# Nanobody mutations against 7,8-dihydroneopterin aldolase

The target is bacterial 7,8-dihydroneopterin aldolase.

Target sequence: MGTIGIKDLKITCIIGIYPAERTTTQTLLLDIEIDYPFSTAVMSEDITQTIDYAKVAEQLTELAVTGRYQLIETLAEHAAQLLFKTYPHIQRLRLDIKKPNALPAATYPYVRLERFPHSY

Starting nanobody, numbered sequentially along the chain: QVQLQESGGGSVQAGGSLKLSCAASGRPFRLGTLGWFRQAPGQDREFVATIFSNGVTFYADSVKGRFTISRDNAKNTGYLQMNSLKPEDTAVYYCAALFRDSSGRLLGYQYWGQGTQVTVSS

The two are predicted to dock like this:
């Protein structure tokens, strides 16, 4: 069992419920951790047996930009569903979505979710 | 410059079907993620469905089981099959998409079509 991860993936998108947020983009920071069995890919050196973190970053960017979400909780749930639908070998996903400009007195508020194959 | 054009809207009786198309044009761009949104008068624009380049789909709960999103990557075209239409489905339907440039890089800007009217009468 191995982990691949991305820290502070920057995504510029429409996110939030306030009228100004519906027309002006904001930058989210995403942390992603994916646990999956490395053994098959390592033994075969078959890249098709791996989870490519560059593709994960691109897919999450596509989701966030096209979705124009109101709640970061909804984005997080759809991100988990997207990744499990795309990569059936994932054994655990942890995802943080940080919204740096949403709370002036803090570095950022955030939402964290953790999902497993049986969550779906 | 990339452009999106919706077609296939119109009027239909409740229980009927319509198929919307969203054709993308512009060189050298290829279609990335494509989605459908709708807006009824006096309402905010509402998410309907999304399809990714890899074929993964998402639907709003209100349309699950009735609407099917699909795509033809060779034609840079997306589709929305709408079955069992209800009066509540009456809206202007917009397609929206991300594109890739000639090097395969995802462009971060979402493009919108002009919209097509769907009217479902009782």
């Amino acid at each position: 069992m191995g982990t691949i991860g991305i820290k502070d993936l920057k995504i510029t998108c429409i996110i939030g419920i306030y009228p100004a947020e519906r027309t002006t983009t904001q930058t989210l920071l995403l942390d992603i951790e994916i646990d999956y069995p490395f053994s098959t890919a390592v033994m075969s050196e078959d890249i098709t047996q791996t989870i490519d973190y560059a593709k994960v970053a691109e897919q999450l960017t596509e989701l966030a930009v096209t979705g124009r979400y109101q709640l970061i909780e909804t984005l997080a749930e759809h991100a988990a569903q997207l990744l499990f639908k795309t990569y059936p070998h994932i054994q655990r996903l942890r995802l943080d979505i940080k919204k740096p400009n949403a709370l002036p007195a803090a570095t950022y508020p955030y939402v964290r979710l953790e999902r497993f194959p049986h969550s779906y | 410059q990339v452009q999106l054009q919706e077609s296939g809207g119109g009027s239909v009786q409740a229980g009927g079907s319509l198929k919307l198309s969203c054709a993308a044009s512009g060189r050298p761009f290829r279609l990335g993620t494509l989605g459908w949104f709708r807006q009824a008068p006096g309402q905010d624009r509402e998410f309907v469905a999304t399809i990714f380049s890899n074929g993964v789909t998402f639907y709003a709960d209100s349309v699950k089981g009735r609407f099917t999103i699909s795509r033809d990557n060779a034609k840079n075209t997306g589709y929305l099959q709408m079955n069992s239409l209800k009066p509540e489905d009456t809206a202007v339907y917009y397609c929206a998409a991300l594109f890739r440039d000639s090097s395969g890089r995802l462009l971060g800007y979402q493009y919108w079509g002009q919209g097509t009217q769907v009217t479902v009468s009782s």

All structures and effects on binding are a prediction model's estimates, presumably reasonable but not measured.

## Aspartate in place of Asn54

The first variant puts aspartate in place of Asn54, a binder CDR2 residue that hydrogen-bonds to target Thr86. The mutation is predicted to be strongly deleterious. No reliable binding arrangement emerges, perhaps because aspartate adds a charge and lacks the amide's hydrogen-bond donor.

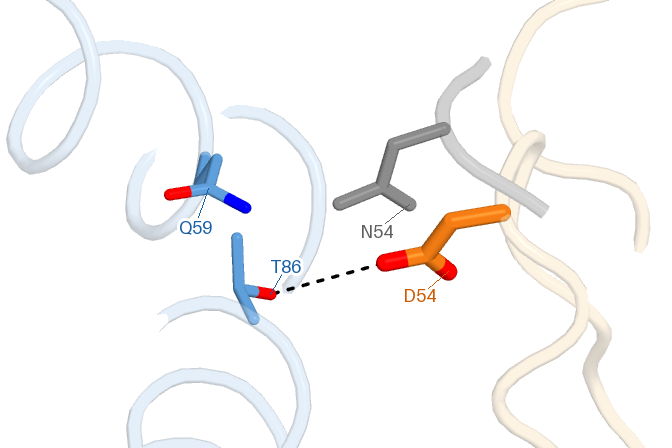
Aspartate (orange) in place of Asn54 (gray), with target Gln59 and Thr86 in blue. The close-ups each come from a single predicted structure, whose polar contacts are dashed; some don't hold up in repeat predictions, and the text doesn't count them.

## Glutamate in place of Phe52

Binder Phe52 rests against target Glu62, Leu63 and Leu82. Glutamate in its place is expected to hurt badly. The complex becomes uncertain, plausibly because a carboxylate suits neither the two leucines nor the acidic Glu62.

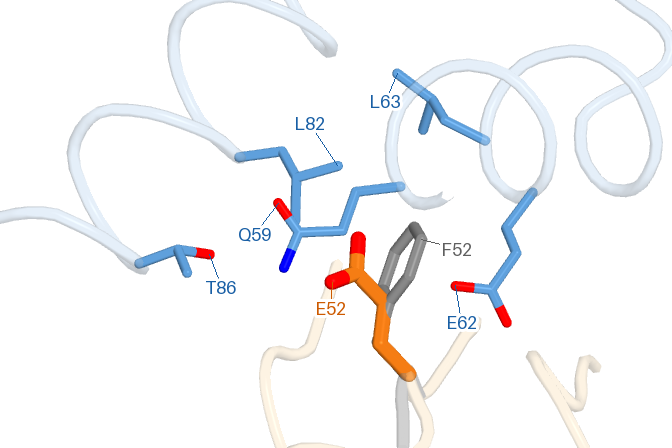
Glutamate in place of Phe52, overlaid on the earlier pose near target Glu62, Leu63 and Leu82.

## Tyrosine in place of Thr33, asparagine in place of Arg100

Tyrosine replaces binder Thr33, which touches target Thr66 and hydrogen-bonds to Glu62 through backbone and side chain. Asparagine replaces binder Arg100, which forms salt bridges with target Glu58 and Glu62. Together they are predicted to be highly deleterious, leaving no dependable pose. Crowding by the ring or loss of the charge pairing could be responsible.

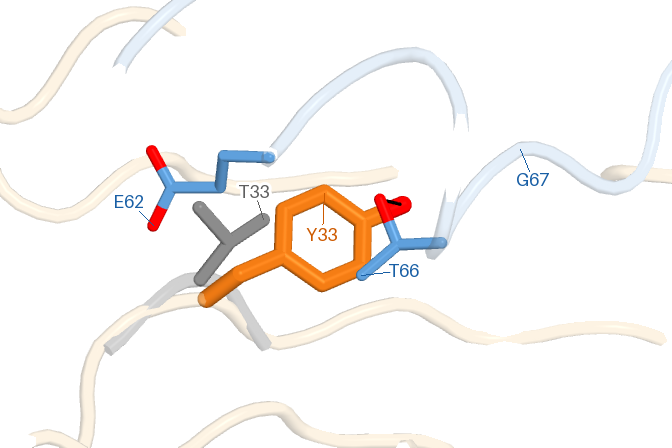
Tyrosine in place of Thr33, with target Glu62, Thr66 and Gly67.

## Lysine in place of Val56

Lysine in place of Val56 alters a binder contact with target Leu82 and Lys85. This is expected to hurt greatly. The binder cannot be placed with confidence, and repulsion from target Lys85 is one possible cause.

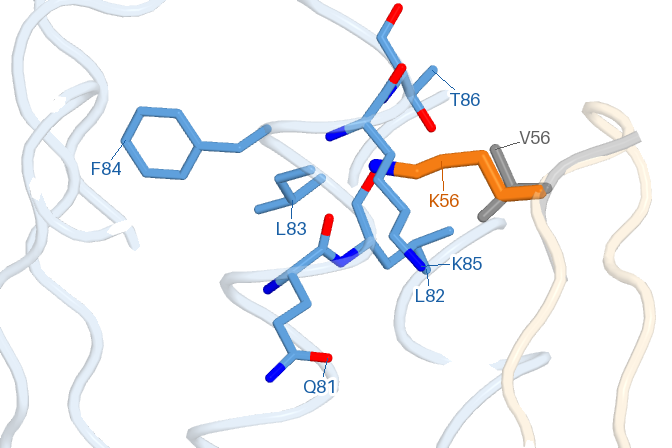
Lysine in place of Val56, overlaid on the earlier pose near target Leu82 and Lys85.

## Glycine in place of Pro28

In the binder's CDR1, glycine replaces Pro28, which has no lasting contact with the target. The mutation is predicted to be beneficial and enters the working design, the best sequence so far. Glycine makes no steady contact either, so the contacts do not explain the gain.

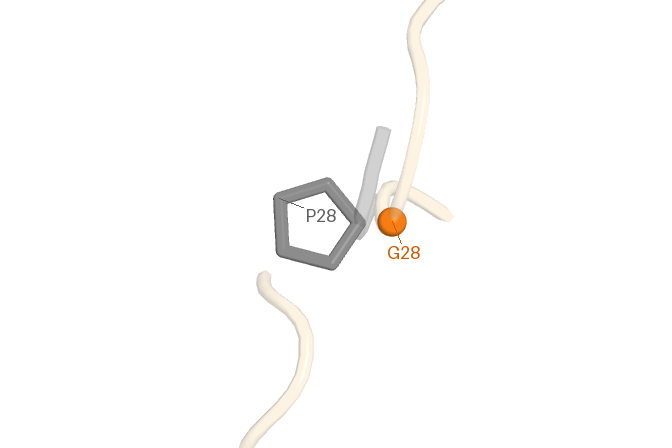
Glycine in place of Pro28, with no target residue near enough to show.

## Aspartate in place of Phe52, methionine in place of Gly108

This variant combines aspartate in place of binder Phe52, which contacts target Glu62, Leu63 and Leu82, with methionine in place of binder Gly108, which grazes target Val65. The pair is expected to hurt severely. No trustworthy complex results. An acid beside the leucines may be at fault, although methionine's share is unknown.

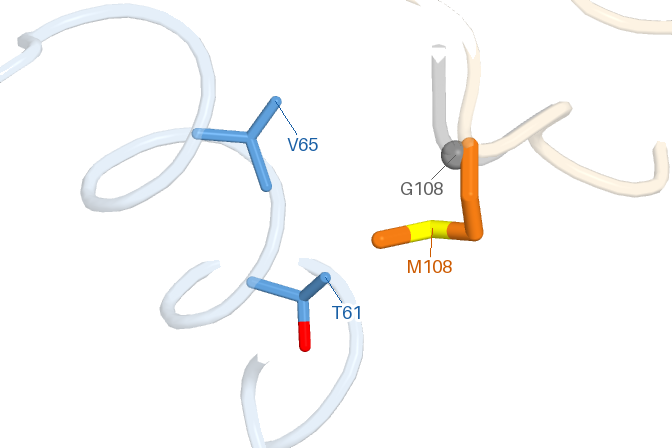
Methionine in place of Gly108, overlaid on the earlier pose near target Thr61 and Val65.

## Leucine in place of Asn54

Binder Asn54, the hydrogen-bond partner of target Thr86, now becomes leucine. The predicted effect is deleterious. Leucine touches target Gln59, binder Ser53 gains a hydrogen bond to target Glu62, and binder Phe58 trades target His78 for Lys85. Binder Phe37 and Trp112 both lose target Arg68. As aspartate also fares poorly, the amide probably helps position the binder.

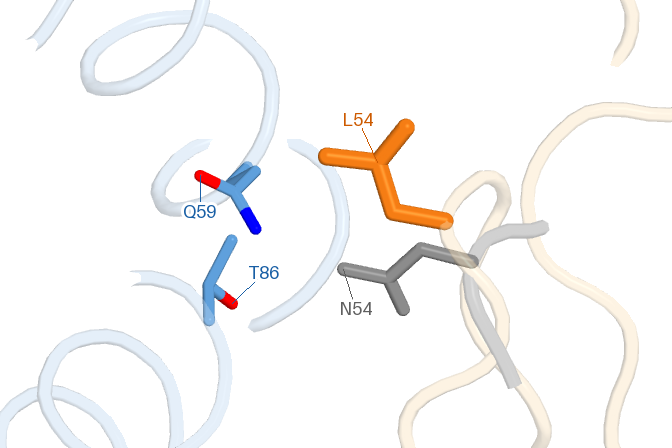
Leucine in place of Asn54, with target Gln59 and Thr86.

## Glycine in place of Leu98

Glycine in place of Leu98 removes a binder CDR3 side chain lying against target Glu62, Val65 and Thr66. The mutation is predicted to be neutral and is not kept. Glycine makes no steady contact, and binder Trp112 loses target Arg68. Binder Tyr109, however, now meets target Thr61 and Val65, which may compensate.

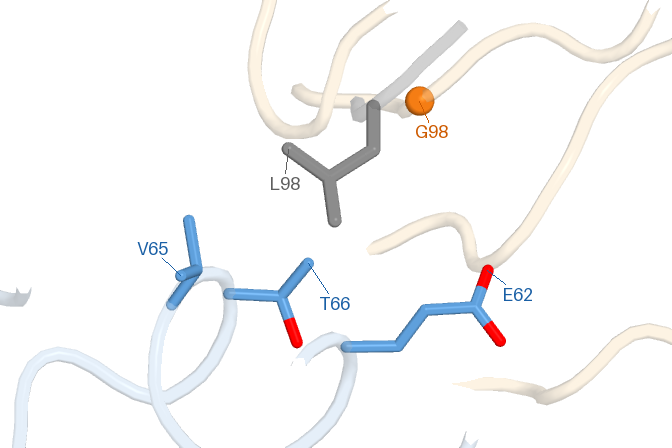
Glycine in place of Leu98, with target Glu62, Val65 and Thr66.

## Tyrosine in place of Phe58

Binder Phe58 sits among target Leu63, His78, Gln81 and Leu82. Tyrosine in its place is expected to hurt substantially. The pose becomes unreliable, suggesting that the site lacks room or a hydrogen-bond partner for the added hydroxyl.

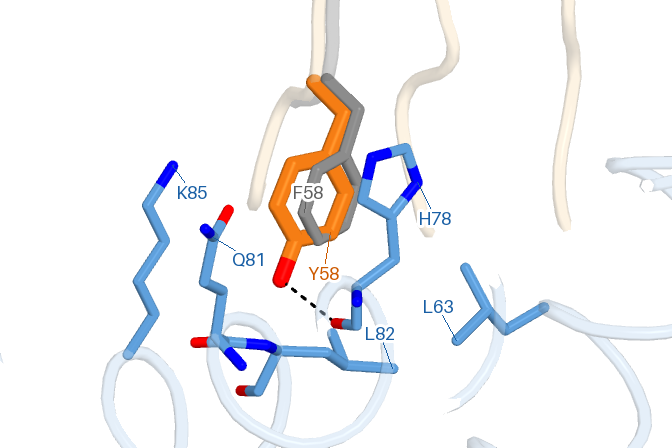
Tyrosine in place of Phe58, with target Leu63, His78, Gln81 and Leu82.

## Leucine in place of Gln110

In the binder's CDR3, leucine replaces Gln110, which hydrogen-bonds to the backbone of target Thr66. The mutation is predicted to be strongly beneficial and joins the working design. Leucine lies against target Val65 and Thr66. Covering their methyl groups is probably worth more than a hydrogen bond that water can also supply.

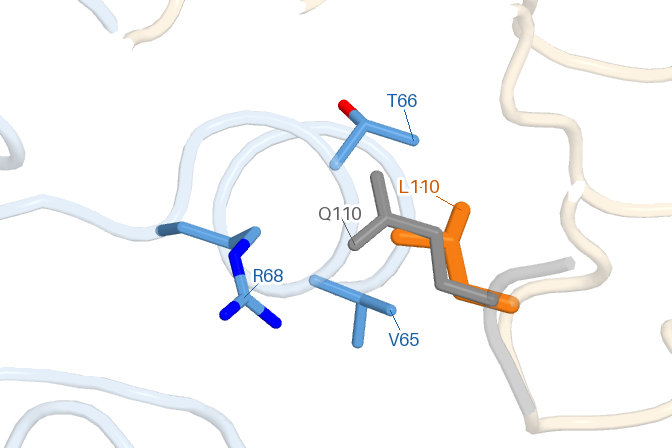
Leucine in place of Gln110, with target Val65, Thr66 and Arg68.

## Lysine in place of Phe52, asparagine in place of Phe58

Lysine in place of Phe52 and asparagine in place of Phe58 change two binder rings that share target Leu63 and Leu82. The combination is expected to hurt greatly. No pose is well defined, presumably because polar side chains cover these leucines poorly, though the two effects cannot be separated.

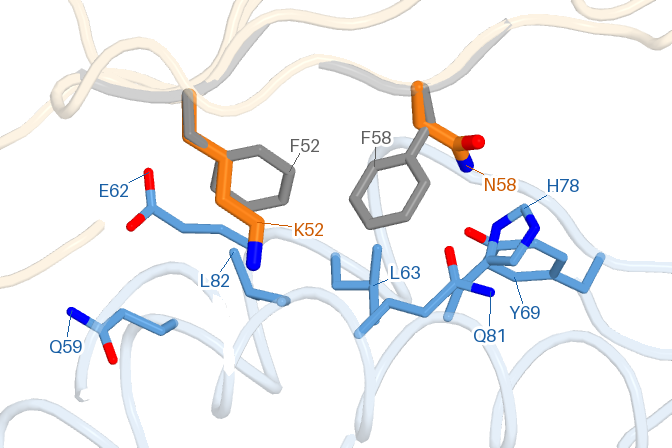
Lysine in place of Phe52 and asparagine in place of Phe58, overlaid on the earlier pose near target Leu63, His78 and Leu82.

## Isoleucine in place of Thr50

Binder Thr50 only brushes target Thr66. Isoleucine in its place is predicted to be neutral, and threonine stays. Isoleucine makes fuller contact with target Thr66 while binder Leu98 loses it, so one contact seems merely to replace another.

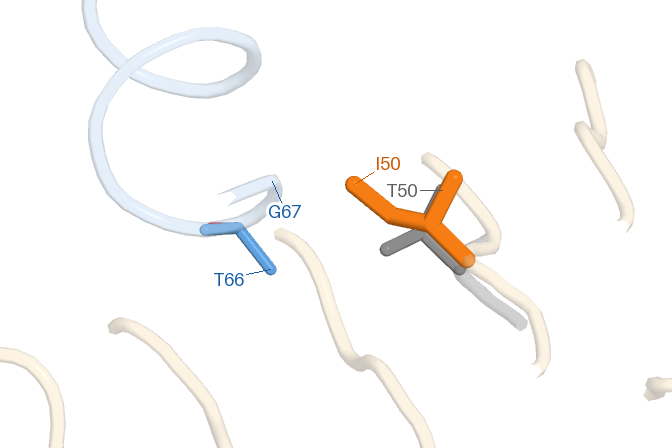
Isoleucine in place of Thr50, with target Thr66 and Gly67.

## Glutamate in place of Phe52, lysine in place of Leu110

Glutamate replaces binder Phe52, beside target Glu62, Leu63 and Leu82, while lysine replaces binder Leu110, beside target Val65 and Thr66. The prediction is strongly deleterious, with no reliable complex. Both mutations put charge on nonpolar contacts, but glutamate is very unfavorable even alone, so lysine's effect is unresolved.

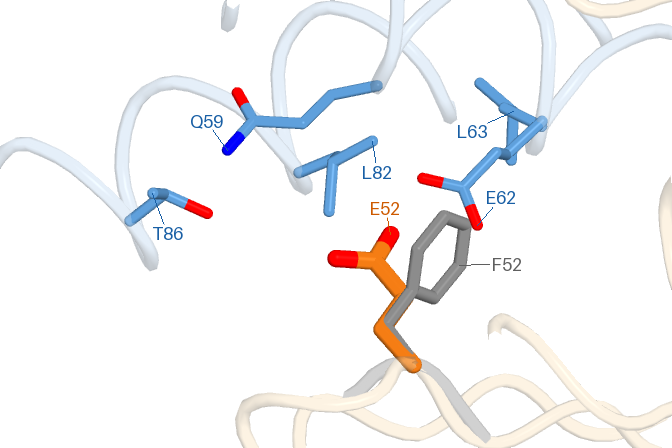
Glutamate in place of Phe52, overlaid on the earlier pose near target Glu62, Leu63 and Leu82.

## Leucine in place of Phe52 and of Gly108

Leucines replace binder Phe52, which touches target Glu62, Leu63 and Leu82, and binder Gly108, which now has no steady contact. The pair is expected to help, and both enter the working design. Binder Leu52 keeps the two target leucines but leaves Glu62, which gains a hydrogen bond from binder Ser53. Binder Leu108 reaches target Thr61. Either mutation, or both, could supply the gain.

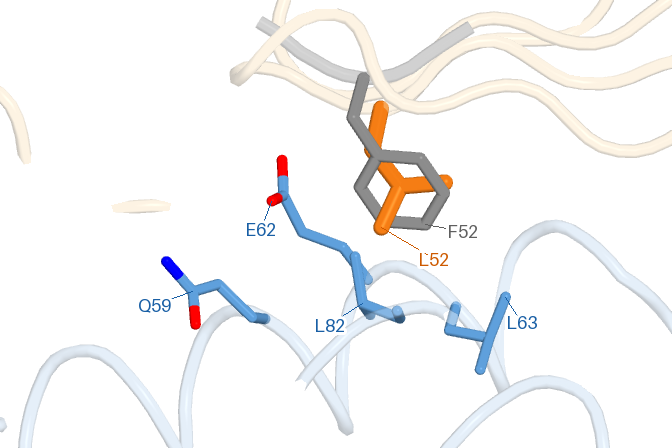
Leucine in place of Phe52, with target Glu62, Leu63 and Leu82.

## Serine in place of Gly35, arginine in place of Leu98

Binder Gly35, which skims target Thr66, becomes serine, and binder Leu98, against target Glu62 and Val65, becomes arginine. This variant is predicted to be highly deleterious. Its placement is uncertain. Since removing the Leu98 side chain is tolerated, added bulk or charge seems a likelier cause than lost leucine contacts.

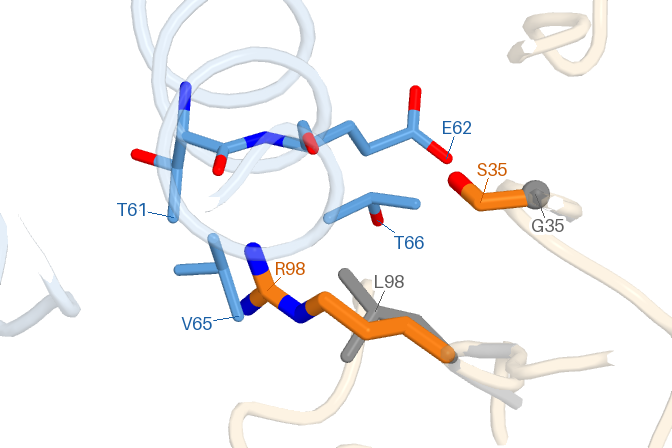
Arginine in place of Leu98 and serine in place of Gly35, overlaid on the earlier pose near target Glu62, Val65 and Thr66.

## Asparagine in place of Leu106

Binder Leu106 lies along target Glu58 and Glu62. Asparagine in its place is expected to hurt badly. It holds no steady contact, and binder Thr33 loses its backbone hydrogen bond to target Glu62, although binder Arg100 gains packing against target Glu58. Leucine probably covers the glutamates' methylene groups and steadies the neighboring bonds.

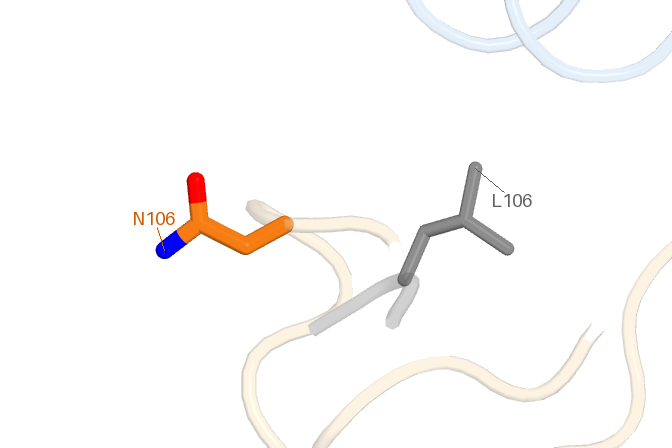
Asparagine in place of Leu106, with the old binder overlaid on the new pose and no target residue near enough to show.

## Valine in place of Phe58, asparagine in place of Leu106

Valine replaces binder Phe58, amid target Leu63, His78, Gln81 and Leu82, and asparagine again replaces binder Leu106, beside target Glu58 and Glu62. A strongly deleterious effect is predicted. Valine retains only target His78, and asparagine has no stable partner. Binder Thr33 loses its packing and backbone bond with target Glu62, and binder Leu108 leaves target Thr61. New contacts from binder Phe37, Phe47 and Thr57 to target Gly67, His78 and Lys85, respectively, apparently cannot compensate. Asparagine alone could account for the outcome.

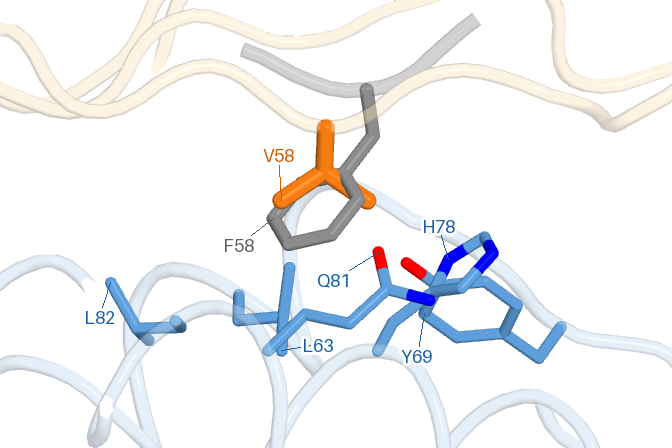
Valine in place of Phe58, with target Leu63, His78, Gln81 and Leu82.

## Aspartate in place of Gly28, asparagine in place of Ser103

Aspartate in place of Gly28 and asparagine in place of Ser103 alter binder positions without lasting target contacts. The pair is predicted to be neutral and is not adopted. Neither new residue engages the target, which may be why little changes.

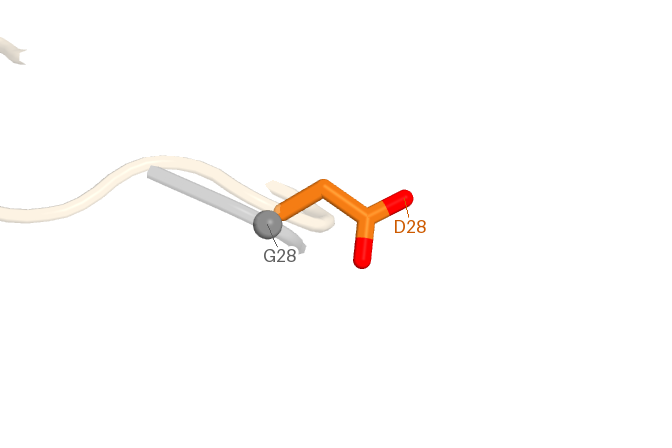
Aspartate in place of Gly28, with no target residue near enough to show.

## The resulting design and what the predictions favor

The best design carries glycine in place of Pro28 and leucines in place of Phe52, Gly108 and Gln110. Together these mutations are expected to help greatly relative to the start, and the interface is modelled with confidence.

Final sequence: QVQLQESGGGSVQAGGSLKLSCAASGRGFRLGTLGWFRQAPGQDREFVATILSNGVTFYADSVKGRFTISRDNAKNTGYLQMNSLKPEDTAVYYCAALFRDSSGRLLLYLYWGQGTQVTVSS

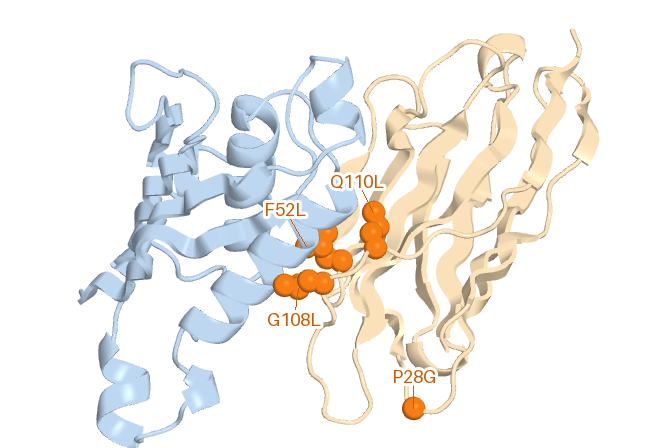
The final complex, with the target pale blue, the binder pale orange and the mutated side chains as orange spheres.

The predictions favor nonpolar cover for the target's helical surface. Binder Leu52, Val56 and Phe58 gather around target Leu63 and Leu82, while binder Leu106, Leu108 and Leu110 follow the target from Glu58 to Arg68, where framework Phe37 and Trp112 join them. Single mutations most clearly support phenylalanine at binder position 58 and leucine at 106 and 110. Binder Leu98 appears dispensable, and Gly28 is favored over proline for reasons the contacts do not reveal.

The favored design also retains specific polar partners: binder Thr33, Ser53 and Arg100 for target Glu62, the same arginine for target Glu58, and binder Asn54 for target Thr86. The predictions argue against charge at binder positions 52, 54 and 56, a hydroxyl on binder Phe58, and a short polar side chain in place of binder Leu106.